# Substitutions in a nanobody against a Bacteroidales nucleotidyltransferase domain-containing protein

The target was a nucleotidyltransferase domain-containing protein from Bacteroidales.

Target sequence: MKYGLSDIELNKLREFYARYEDIEEVILYGSRAKGNHKPFSDVDISLVGANLTRSRLNQIAFAIDDLLLPYQFDLSIFHKLTNMELVDHIRRVGISIFCKDCSQPPA

Starting nanobody, numbered sequentially like the target: QLQLVETGGGLVKPGGSLRLSCVVSGFSISIPFFAWVRQAPGKELEWVSTIFSAIDITYYEDSVRGRFTISTDNAKNTLYLQMSSLKPEDTAVYYCARLRFTGEPGVRRFGPWGQGTQVTVSS

Folding the sequences together gives this model.
Amino acid sequence: MKYGLSDIELNKLREFYARYEDIEEVILYGSRAKGNHKPFSDVDISLVGANLTRSRLNQIAFAIDDLLLPYQFDLSIFHKLTNMELVDHIRRVGISIFCKDCSQPPA
Amino acid sequence: QLQLVETGGGLVKPGGSLRLSCVVSGFSISIPFFAWVRQAPGKELEWVSTIFSAIDITYYEDSVRGRFTISTDNAKNTLYLQMSSLKPEDTAVYYCARLRFTGEPGVRRFGPWGQGTQVTVSS
């Protein structure tokens, strides 16, 4: 179990996000990222992708409900957030749970 | 595939100015977050500045605040560091890099990054 999600649930979400070419990265934040969540707390997600639109976000939100997971997903597009305190929170504690091109050499 | 290429380094006298450039290819400079980091000879990497250009958020290390300005040109997919009032202690190889989401508050991890550009401040 990571972030209050089973490995099966996490893999299901990663396979789901991989279907969308305009999702470059998926960031988990909020109580689940901090480790102080209740078992069925909302899953706070911010999507990274320069080409993501409100219309695409709505499409993703409808499609994630079809996974039939017992969680409410709170989805946003990271570059469209206007609350700077929230952006700084995500910068500090956000956890990347899916990243299309995150192969990196060691520091 | 992400590539970052730094240019604009050189030798400059104390009090001088330089503008560093970082051309990014493989993804947009508007995604969060890009950073400048530097490494002086024999020292560890030191974070300098961070930007999320889509919403104009910038951060600076204390010793460079007021002297350095981080910016982007989204049309050229290029990150800049305008350096002024340069001091000998600013001498380093300067890298542009992505600042990664690690979930560890107060911990900065970087990558991928460029090959770096040398800045030397000497009389």
């Amino acid at each position: 179990m990571k972030y209050g999600l089973s490995d099966i649930e996490l893999n299901k979400l990663r396979e789901f996000y991989a279907r969308y070419e305009d999702i470059e990265e998926v960031i988990l934040y909020g109580s689940r990222a901090k480790g102080n969540h209740k078992p069925f707390s909302d899953v706070d997600i911010s999507l990274v992708g320069a080409n993501l639109t409100r219309s695409r976000l709505n499409q993703i939100a409808f499609a994630i409900d079809d996974l039939l997971l017992p969680y409410q997903f709170d989805l946003s597009i990271f570059h469209k957030l206007t609350n700077m305190e929230l952006v700084d929170h995500i910068r500090r504690v956000g956890i990347s749970i899916f990243c299309k091109d995150c192969s990196q050499p060691p520091a | 595939q992400l590539q970052l290429v730094e240019t604009g380094g050189g030798l400059v006298k104390p009090g001088g100015s330089l503008r560093l450039s970082c051309v990014v290819s493989g993804f947009s400079i508007s995604i969060p977050f890009f950073a400048w980091v530097r490494q002086a000879p024999g020292k560890e990497l030191e974070w300098v500045s961070t930007i999320f250009s889509a919403i104009d958020i910038t951060y600076y290390e204390d010793s460079v605040r007021g002297r350095f300005t981080i910016s982007t040109d989204n049309a050229k997919n290029t990150l800049y560091l305008q350096m002024s009032s340069l001091k000998p202690e600013d001498t380093a190889v300067y890298y542009c890099a992505r600042l990664r989401f690690t979930g560890e508050p107060g911990v900065r991890r970087f990558g991928p990054w460029g090959q770096g550009t040398q800045v030397t401040v000497s009389s």

All structures and binding effects described here were predicted by computation, and none was measured.

## E104D

Glu104, in the binder's CDR3 loop, only grazed target Arg92. In a word, the prediction for E104D was worse than for the starting template. The mutant had no reliable binding pose, a loss that so faint an original contact did not explain.

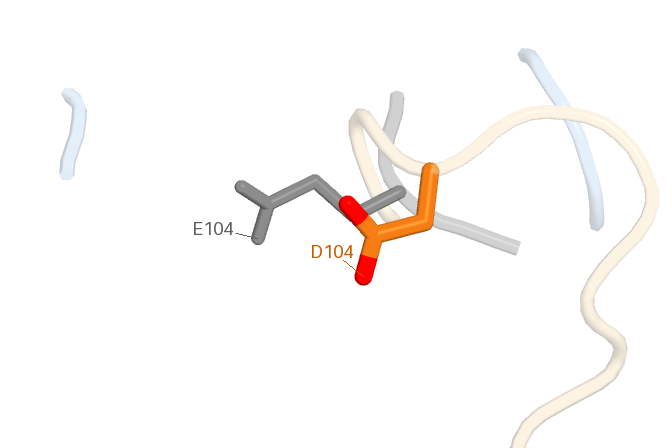
E104D, with the old side chain gray and the new one orange; target residues, blue in the close-ups, are too distant to appear here. Here and below, any dashes link polar atoms that lie close in one sampled model; the text goes by what most predictions agree on, which may be fewer bonds.

## F33Y + F101R

Phe33 in CDR1 lay against target Phe78 and Arg91, and Phe101 in CDR3 touched both, along with Ile27 and Ile90. The binder with F33Y + F101R was a weaker predicted hit than the template. It could not be placed with confidence. Putting a charge among largely nonpolar side chains was a likely cost, although the added hydroxyl may also have mattered.

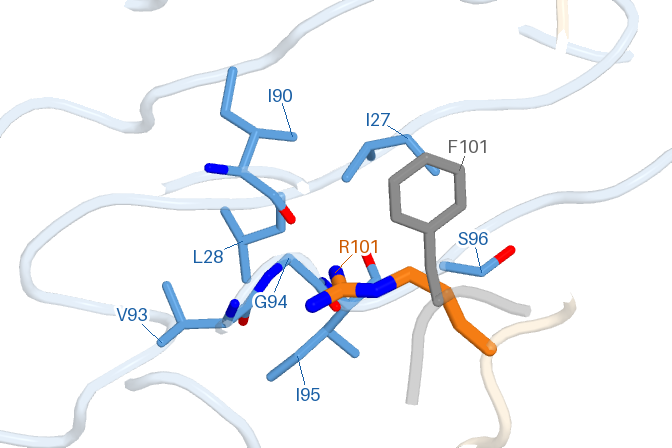
F101R, laid onto the template's pose, among target residues including Ile27, Ile90 and Ile95.

## F101V + G103I

Binder Phe101 occupied the patch around target Ile27 and Ile90, while nearby Gly103 made a backbone hydrogen bond to target Gly94. Against the target, this form was predicted to perform worse than the template. No dependable pose emerged. Valine may have been too small for the patch, or isoleucine may have hindered the backbone pairing.

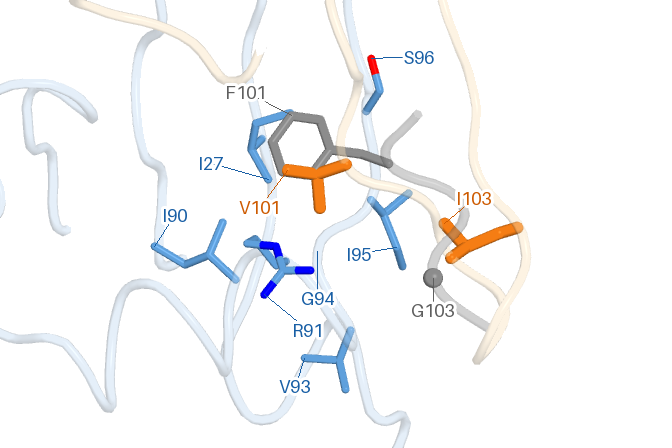
F101V + G103I beside target Ile27, Ile90, Arg91 and Gly94.

## R98A + P105M

In CDR3, Arg98 formed a salt bridge with target Glu25, and Pro105 brushed target Arg92 and Val93. The computed verdict relative to the template was worse. The pose became uncertain, plausibly through loss of the ion pair, of proline's restraint on the loop, or both.

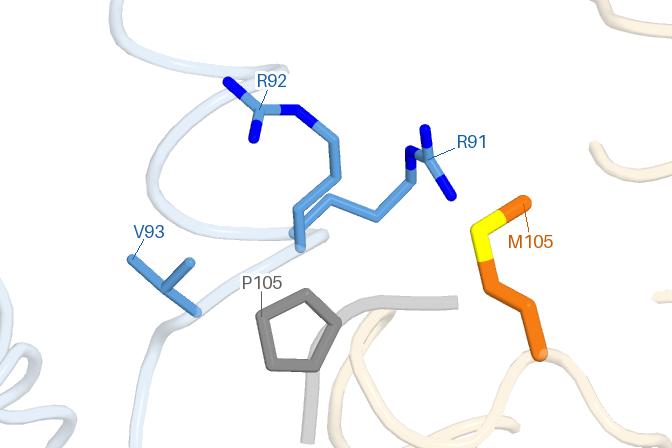
P105M, laid onto the template's pose, near target Arg91, Arg92 and Val93.

## S28A + L99E

Ser28 in CDR1 lightly touched target Ala50, and Leu99 in CDR3 had no consistent partner. This mutant was a far stronger predicted hit and became the new template.

Ala28 kept the same marginal contact, whereas Glu99 formed a salt bridge with target Arg91. Binder Thr50 now lay against that arginine too, and binder Arg108 came near it. Replacing an unengaged hydrocarbon with a complementary charge was the likeliest source of the gain, though the substitutions were not tested separately.

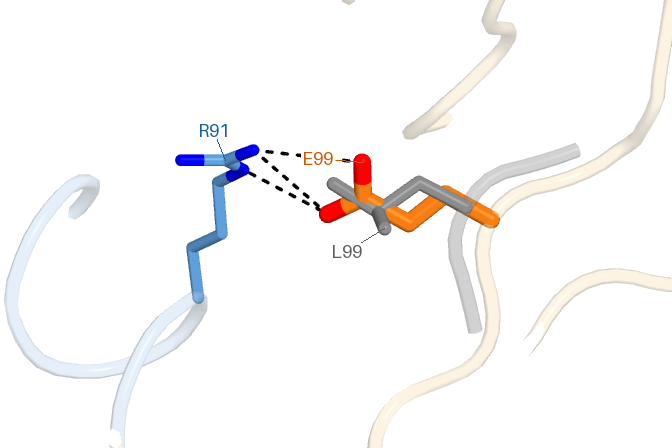
L99E beside target Arg91.

## F101I

The ring of binder Phe101 now contacted target Ile27, Phe78, Ile90, Arg91 and Gly94. The F101I form performed far worse than the template in the prediction. It had no reliable pose. Since isoleucine is also hydrophobic, the site probably required the reach and flat face of the ring.

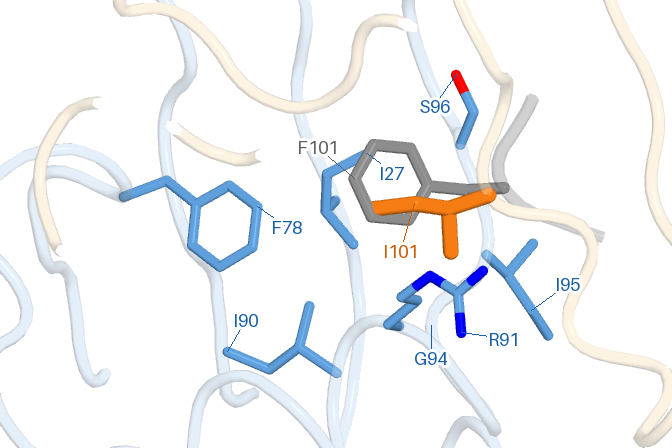
F101I among target residues including Ile27, Phe78, Ile90 and Arg91.

## F33E + F101M

Binder Phe33 and Phe101 both rested on target Phe78 and Arg91. The predicted result of replacing them was, in short, far worse than the template. No convincing complex was modelled. Glutamate may have been costly to bury beside an aromatic ring, and flexible methionine may have filled its site poorly.

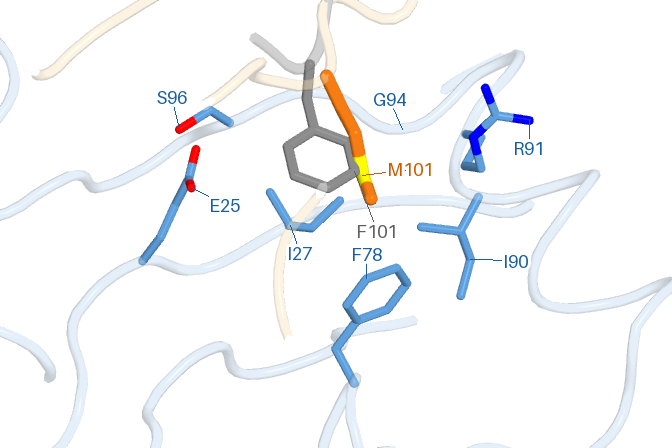
F101M with target residues including Ile27, Phe78 and Ile90.

## R108D

Arg108 in CDR3 held its positive charge close to that of target Arg91. The binder with R108D was a stronger predicted hit and replaced the template.

Asp108 found no steady partner, so relief of repulsion was the likely benefit. Binder Phe101 gained contact with target Ile95 and a backbone hydrogen bond to Ser96, while binder Arg100 hydrogen-bonded to target Gln104. Some CDR1 and CDR2 packing on target Ala50, Met84 and Val87 was lost.

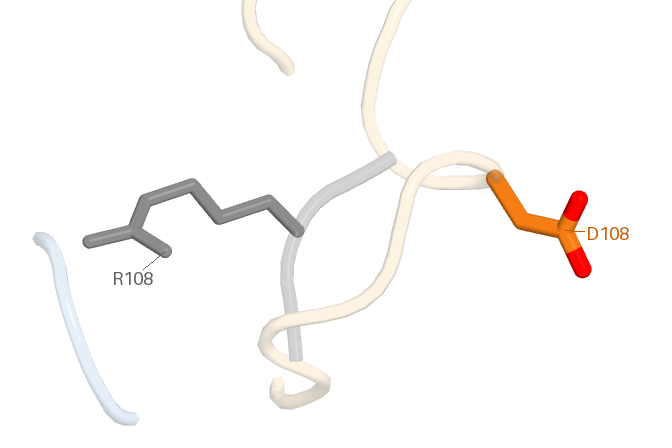
R108D, with the old binder laid onto the new pose and no target residue near enough to draw.

## I55L + E99D

Ile55 in CDR2 lay against target His79, and binder Glu99 paired with target Arg91. This form was expected to bind far worse than the template.

The pose shifted, with Leu55 meeting target Thr82 and Met84. Asp99 scarcely reached Arg91, which also lost its contact with binder Thr50. A new salt bridge between binder Glu104 and target Arg14 did not compensate. Aspartate, one methylene shorter than glutamate, probably could not span the gap to Arg91.

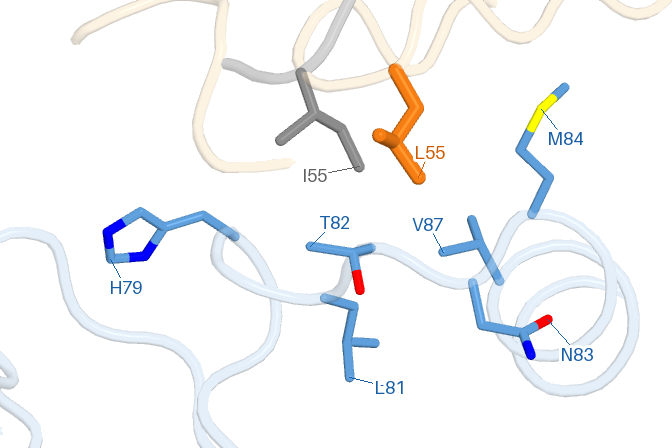
I55L near target His79, Thr82, Met84 and Val87.

## I29V + P32A + A54P + R100L

Ile29 in CDR1 and Ala54 in CDR2 had no steady contacts. Binder Pro32 sat against target Val48 and Phe78, and binder Arg100 hydrogen-bonded to target Gln104. In a word, the prediction was better, and all four substitutions entered the template.

Val29 and Leu100 did not engage the target, and Ala32 only skimmed Phe78. Pro54, however, packed against target His79, and binder Ile31 settled onto target Val48, Gly49 and Ala50. This packing may have outweighed the losses, but no single substitution could be credited.

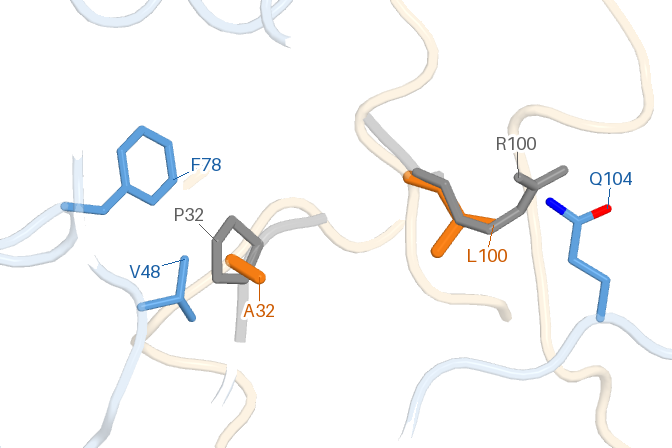
P32A + R100L with target Val48, Phe78 and Gln104.

## I55L

Binder Ile55 now touched target Thr82, Met84 and Val87. The binder with I55L was a predicted hit comparable to the template, which was retained. Leucine kept Thr82 and Met84 but lost Val87. This tolerance suggested that E99D had been the harmful half of the earlier pair, although the background differed.

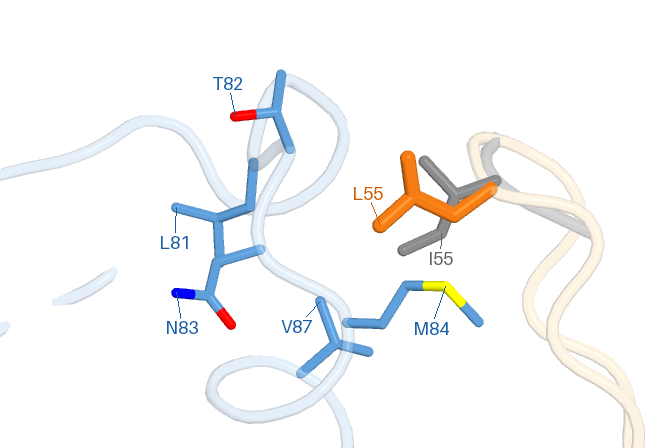
I55L beside target Thr82, Met84 and Val87.

## I55S + Y59E + T102S + G103Y

In CDR2, Ile55 covered the patch around target Met84, while Tyr59 hydrogen-bonded to target Asp88 and leaned on Arg91. In CDR3, Thr102 grazed target Gly94 and Ile95, and Gly103 paired with the Gly94 backbone. Against the target, this form was computed to perform worse than the template.

The pose moved. Glu59 formed a salt bridge with Arg91, but the other new residues made only glancing contacts, and binder Phe101 lost its backbone bond to target Ser96. Poorer packing and backbone pairing probably outweighed the added ion pair.

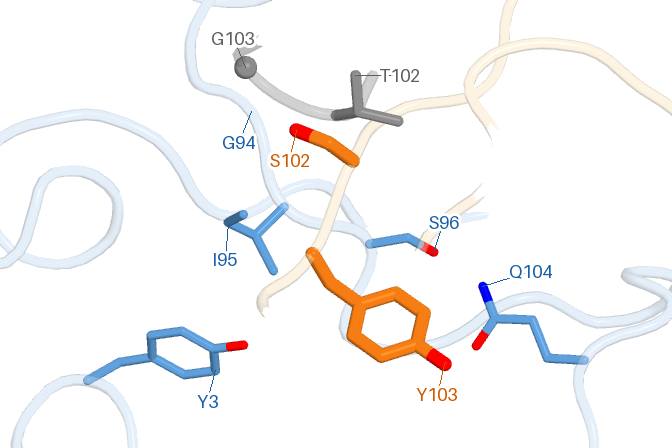
G103Y + T102S near target Tyr3, Gly94, Ile95, Ser96 and Gln104, with the old binder laid onto the new pose.

## S30L + T50W + F52W + I57L

Ser30 in CDR1 brushed target His79. In CDR2, Thr50 met target Arg91, Phe52 met Phe78 and Val87, and Ile57 met Met84 and Val87. Summed up, predicted binding was far worse than the template's.

The new residues kept those partners, and Leu30 and Trp52 packed against His79. However, binder Tyr59 lost target Asp88 and Arg91, and binder Ile55 lost Val87. The bulky tryptophans may have displaced useful neighbours.

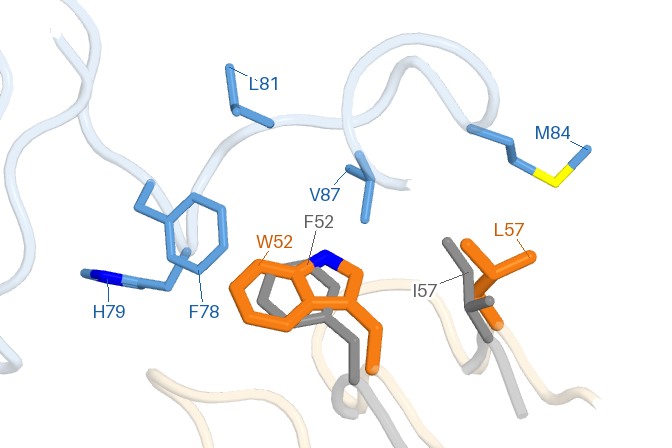
F52W + I57L against target Phe78, His79, Met84 and Val87.

## F33R + G111S

Binder Phe33 lay on target Phe78, Val87 and Arg91, while Gly111 in CDR3 just reached target Ser103. This mutant was a far weaker predicted hit than the template. Its position on the target was unresolved. Arginine probably sacrificed aromatic packing and repelled Arg91, though a cost from Ser111 could not be excluded.

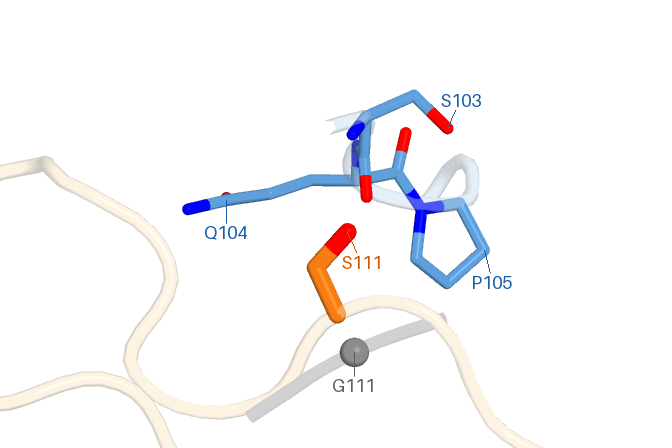
G111S, laid onto the template's pose, near target Ser103, Gln104 and Pro105.

## E99Y

Binder Glu99 supplied the salt bridge to target Arg91. The E99Y form was predicted to perform worse than the template. Tyr99 packed against the arginine and binder Tyr59 gained a hydrogen bond to it, while binder Thr50 lost contact. These neutral interactions apparently could not replace a well-placed opposite charge.

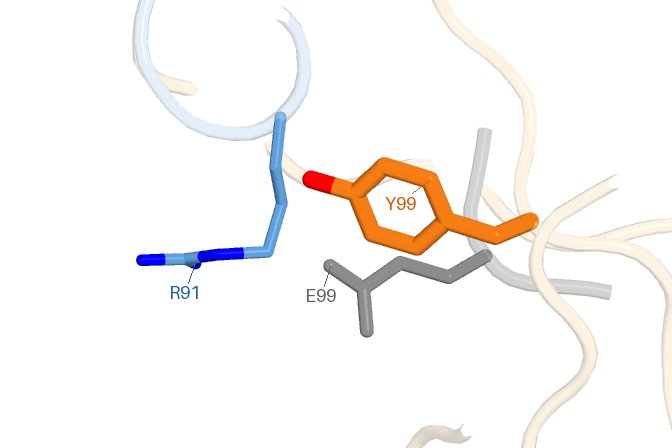
E99Y beside target Arg91.

## P54T

Binder Pro54 rested against target His79. The one-word prediction for P54T, relative to the template, was worse. Threonine kept the contact and added a hydrogen bond to the His79 backbone, so the contacts did not explain the decline. Proline may have helped by restraining CDR2.

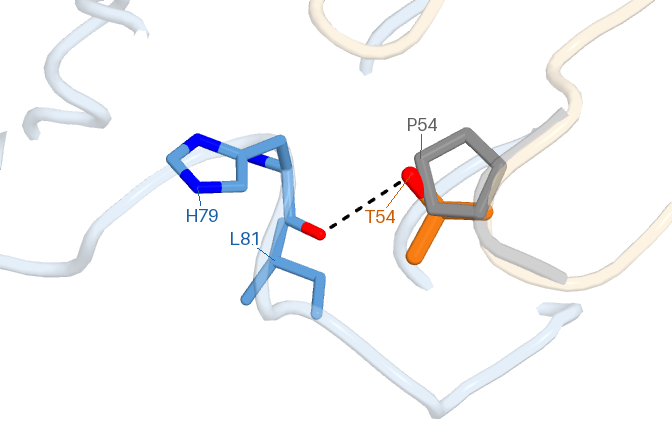
P54T with target His79 and Leu81.

## S30M + T50W + P54N + Y59W

Binder Ser30 grazed target His79, and Pro54 packed against it. Binder Thr50 and Tyr59 lay on target Arg91, the tyrosine also bonding to Asp88. The binder with these substitutions was a far weaker modelled hit than the template.

Met30 and Trp50 kept similar contacts, and Asn54 hydrogen-bonded to the backbone of target His79 and Leu81, but Trp59 had no lasting partner. Losing the tyrosine's contacts and the proline's rigidity may both have contributed.

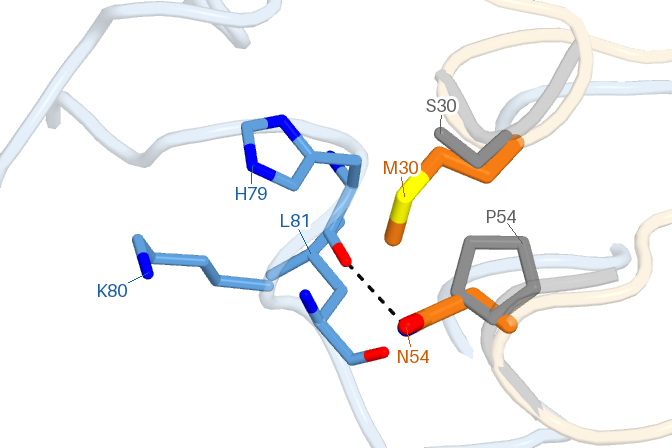
P54N + S30M near target His79, Lys80 and Leu81.

## T50D + P54L

Binder Thr50 and Pro54 contacted target Arg91 and His79, respectively. Against the target, this form was expected to fare far worse than the template.

Asp50 formed a salt bridge with Arg91 and Leu54 kept His79, but binder Phe101 lost target Phe78. Another acid at an arginine already paired with binder Glu99 may have added little, while removing proline may have loosened the loop.

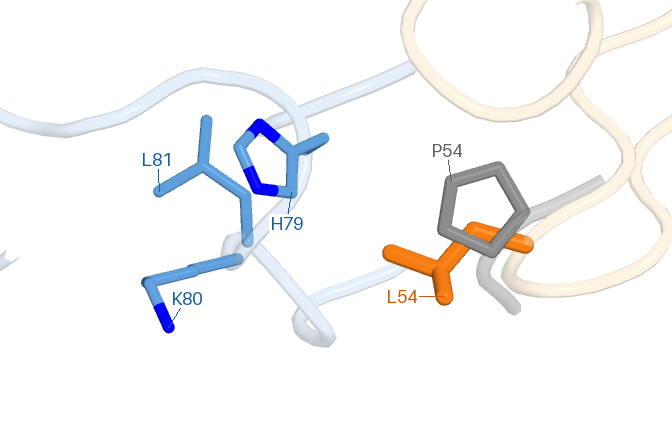
P54L beside target His79, Lys80 and Leu81.

## F27Y + F52I

Phe27 in CDR1 lightly touched target Glu24 and Val48, and binder Phe52 spanned target Phe78 and Val87. The computed outcome, briefly put, was far worse than the template.

Tyr27 stayed marginal, and Ile52 reached only Phe78. Binder Phe33 also lost Val87, while binder Ile31 exchanged target Val48 and His79 for Glu24. Removing the ring at position 52 probably unsettled the surrounding hydrophobic cluster, although that substitution was not tested alone.

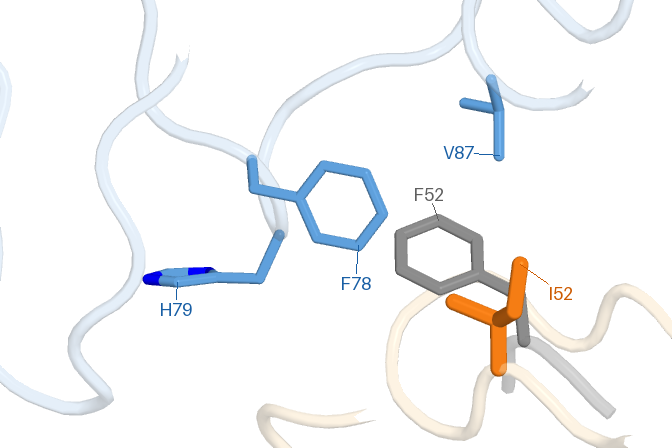
F52I with target Phe78, His79 and Val87.

## The final design

The best design carried S28A + I29V + P32A + A54P + L99E + R100L + R108D. It was predicted to bind far better than the start, with a confidently modelled interface.

Final sequence: QLQLVETGGGLVKPGGSLRLSCVVSGFAVSIAFFAWVRQAPGKELEWVSTIFSPIDITYYEDSVRGRFTISTDNAKNTLYLQMSSLKPEDTAVYYCARELFTGEPGVDRFGPWGQGTQVTVSS

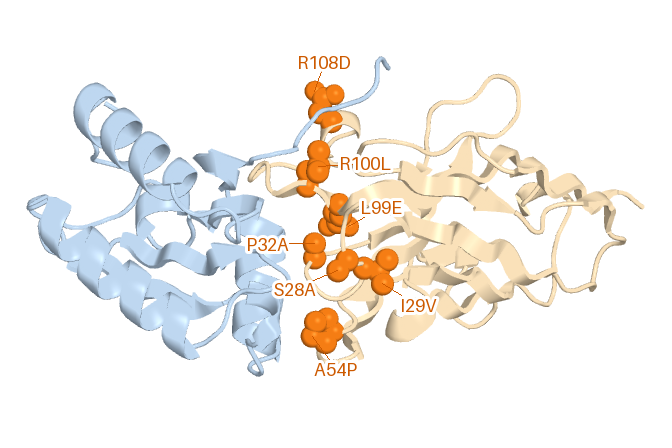
The final complex, with the target pale blue, the binder pale orange and side chains that differ from the start shown as orange spheres.

## What the target favored

The predictions favored phenylalanines at binder positions 33, 52 and 101, gathered around target Phe78 and its nonpolar neighbours. The evidence was clearest at 101, where isoleucine alone was very costly. Around this core, binder Ile31, Pro54, Ile55 and Ile57 supplied nonpolar packing, with leucine tolerated at 55. The backbones of binder Phe101 and Gly103 paired with target Ser96 and Gly94.

Among polar contacts, the preferred models placed binder Glu99 against target Arg91, with Thr50 and Tyr59 packed alongside and aspartate replacing arginine at 108. They also kept binder Tyr59 bonded to target Asp88 and binder Arg98 paired with target Glu25.

The predictions disfavored mutants that put charges in the aromatic core, shortened or neutralized Glu99, shortened Glu104, replaced Pro54 or introduced tryptophans into CDR2, although many of these substitutions were tested only in combination. Extra salt bridges and hydrogen bonds did not improve predicted binding in mutants that also gave up these features.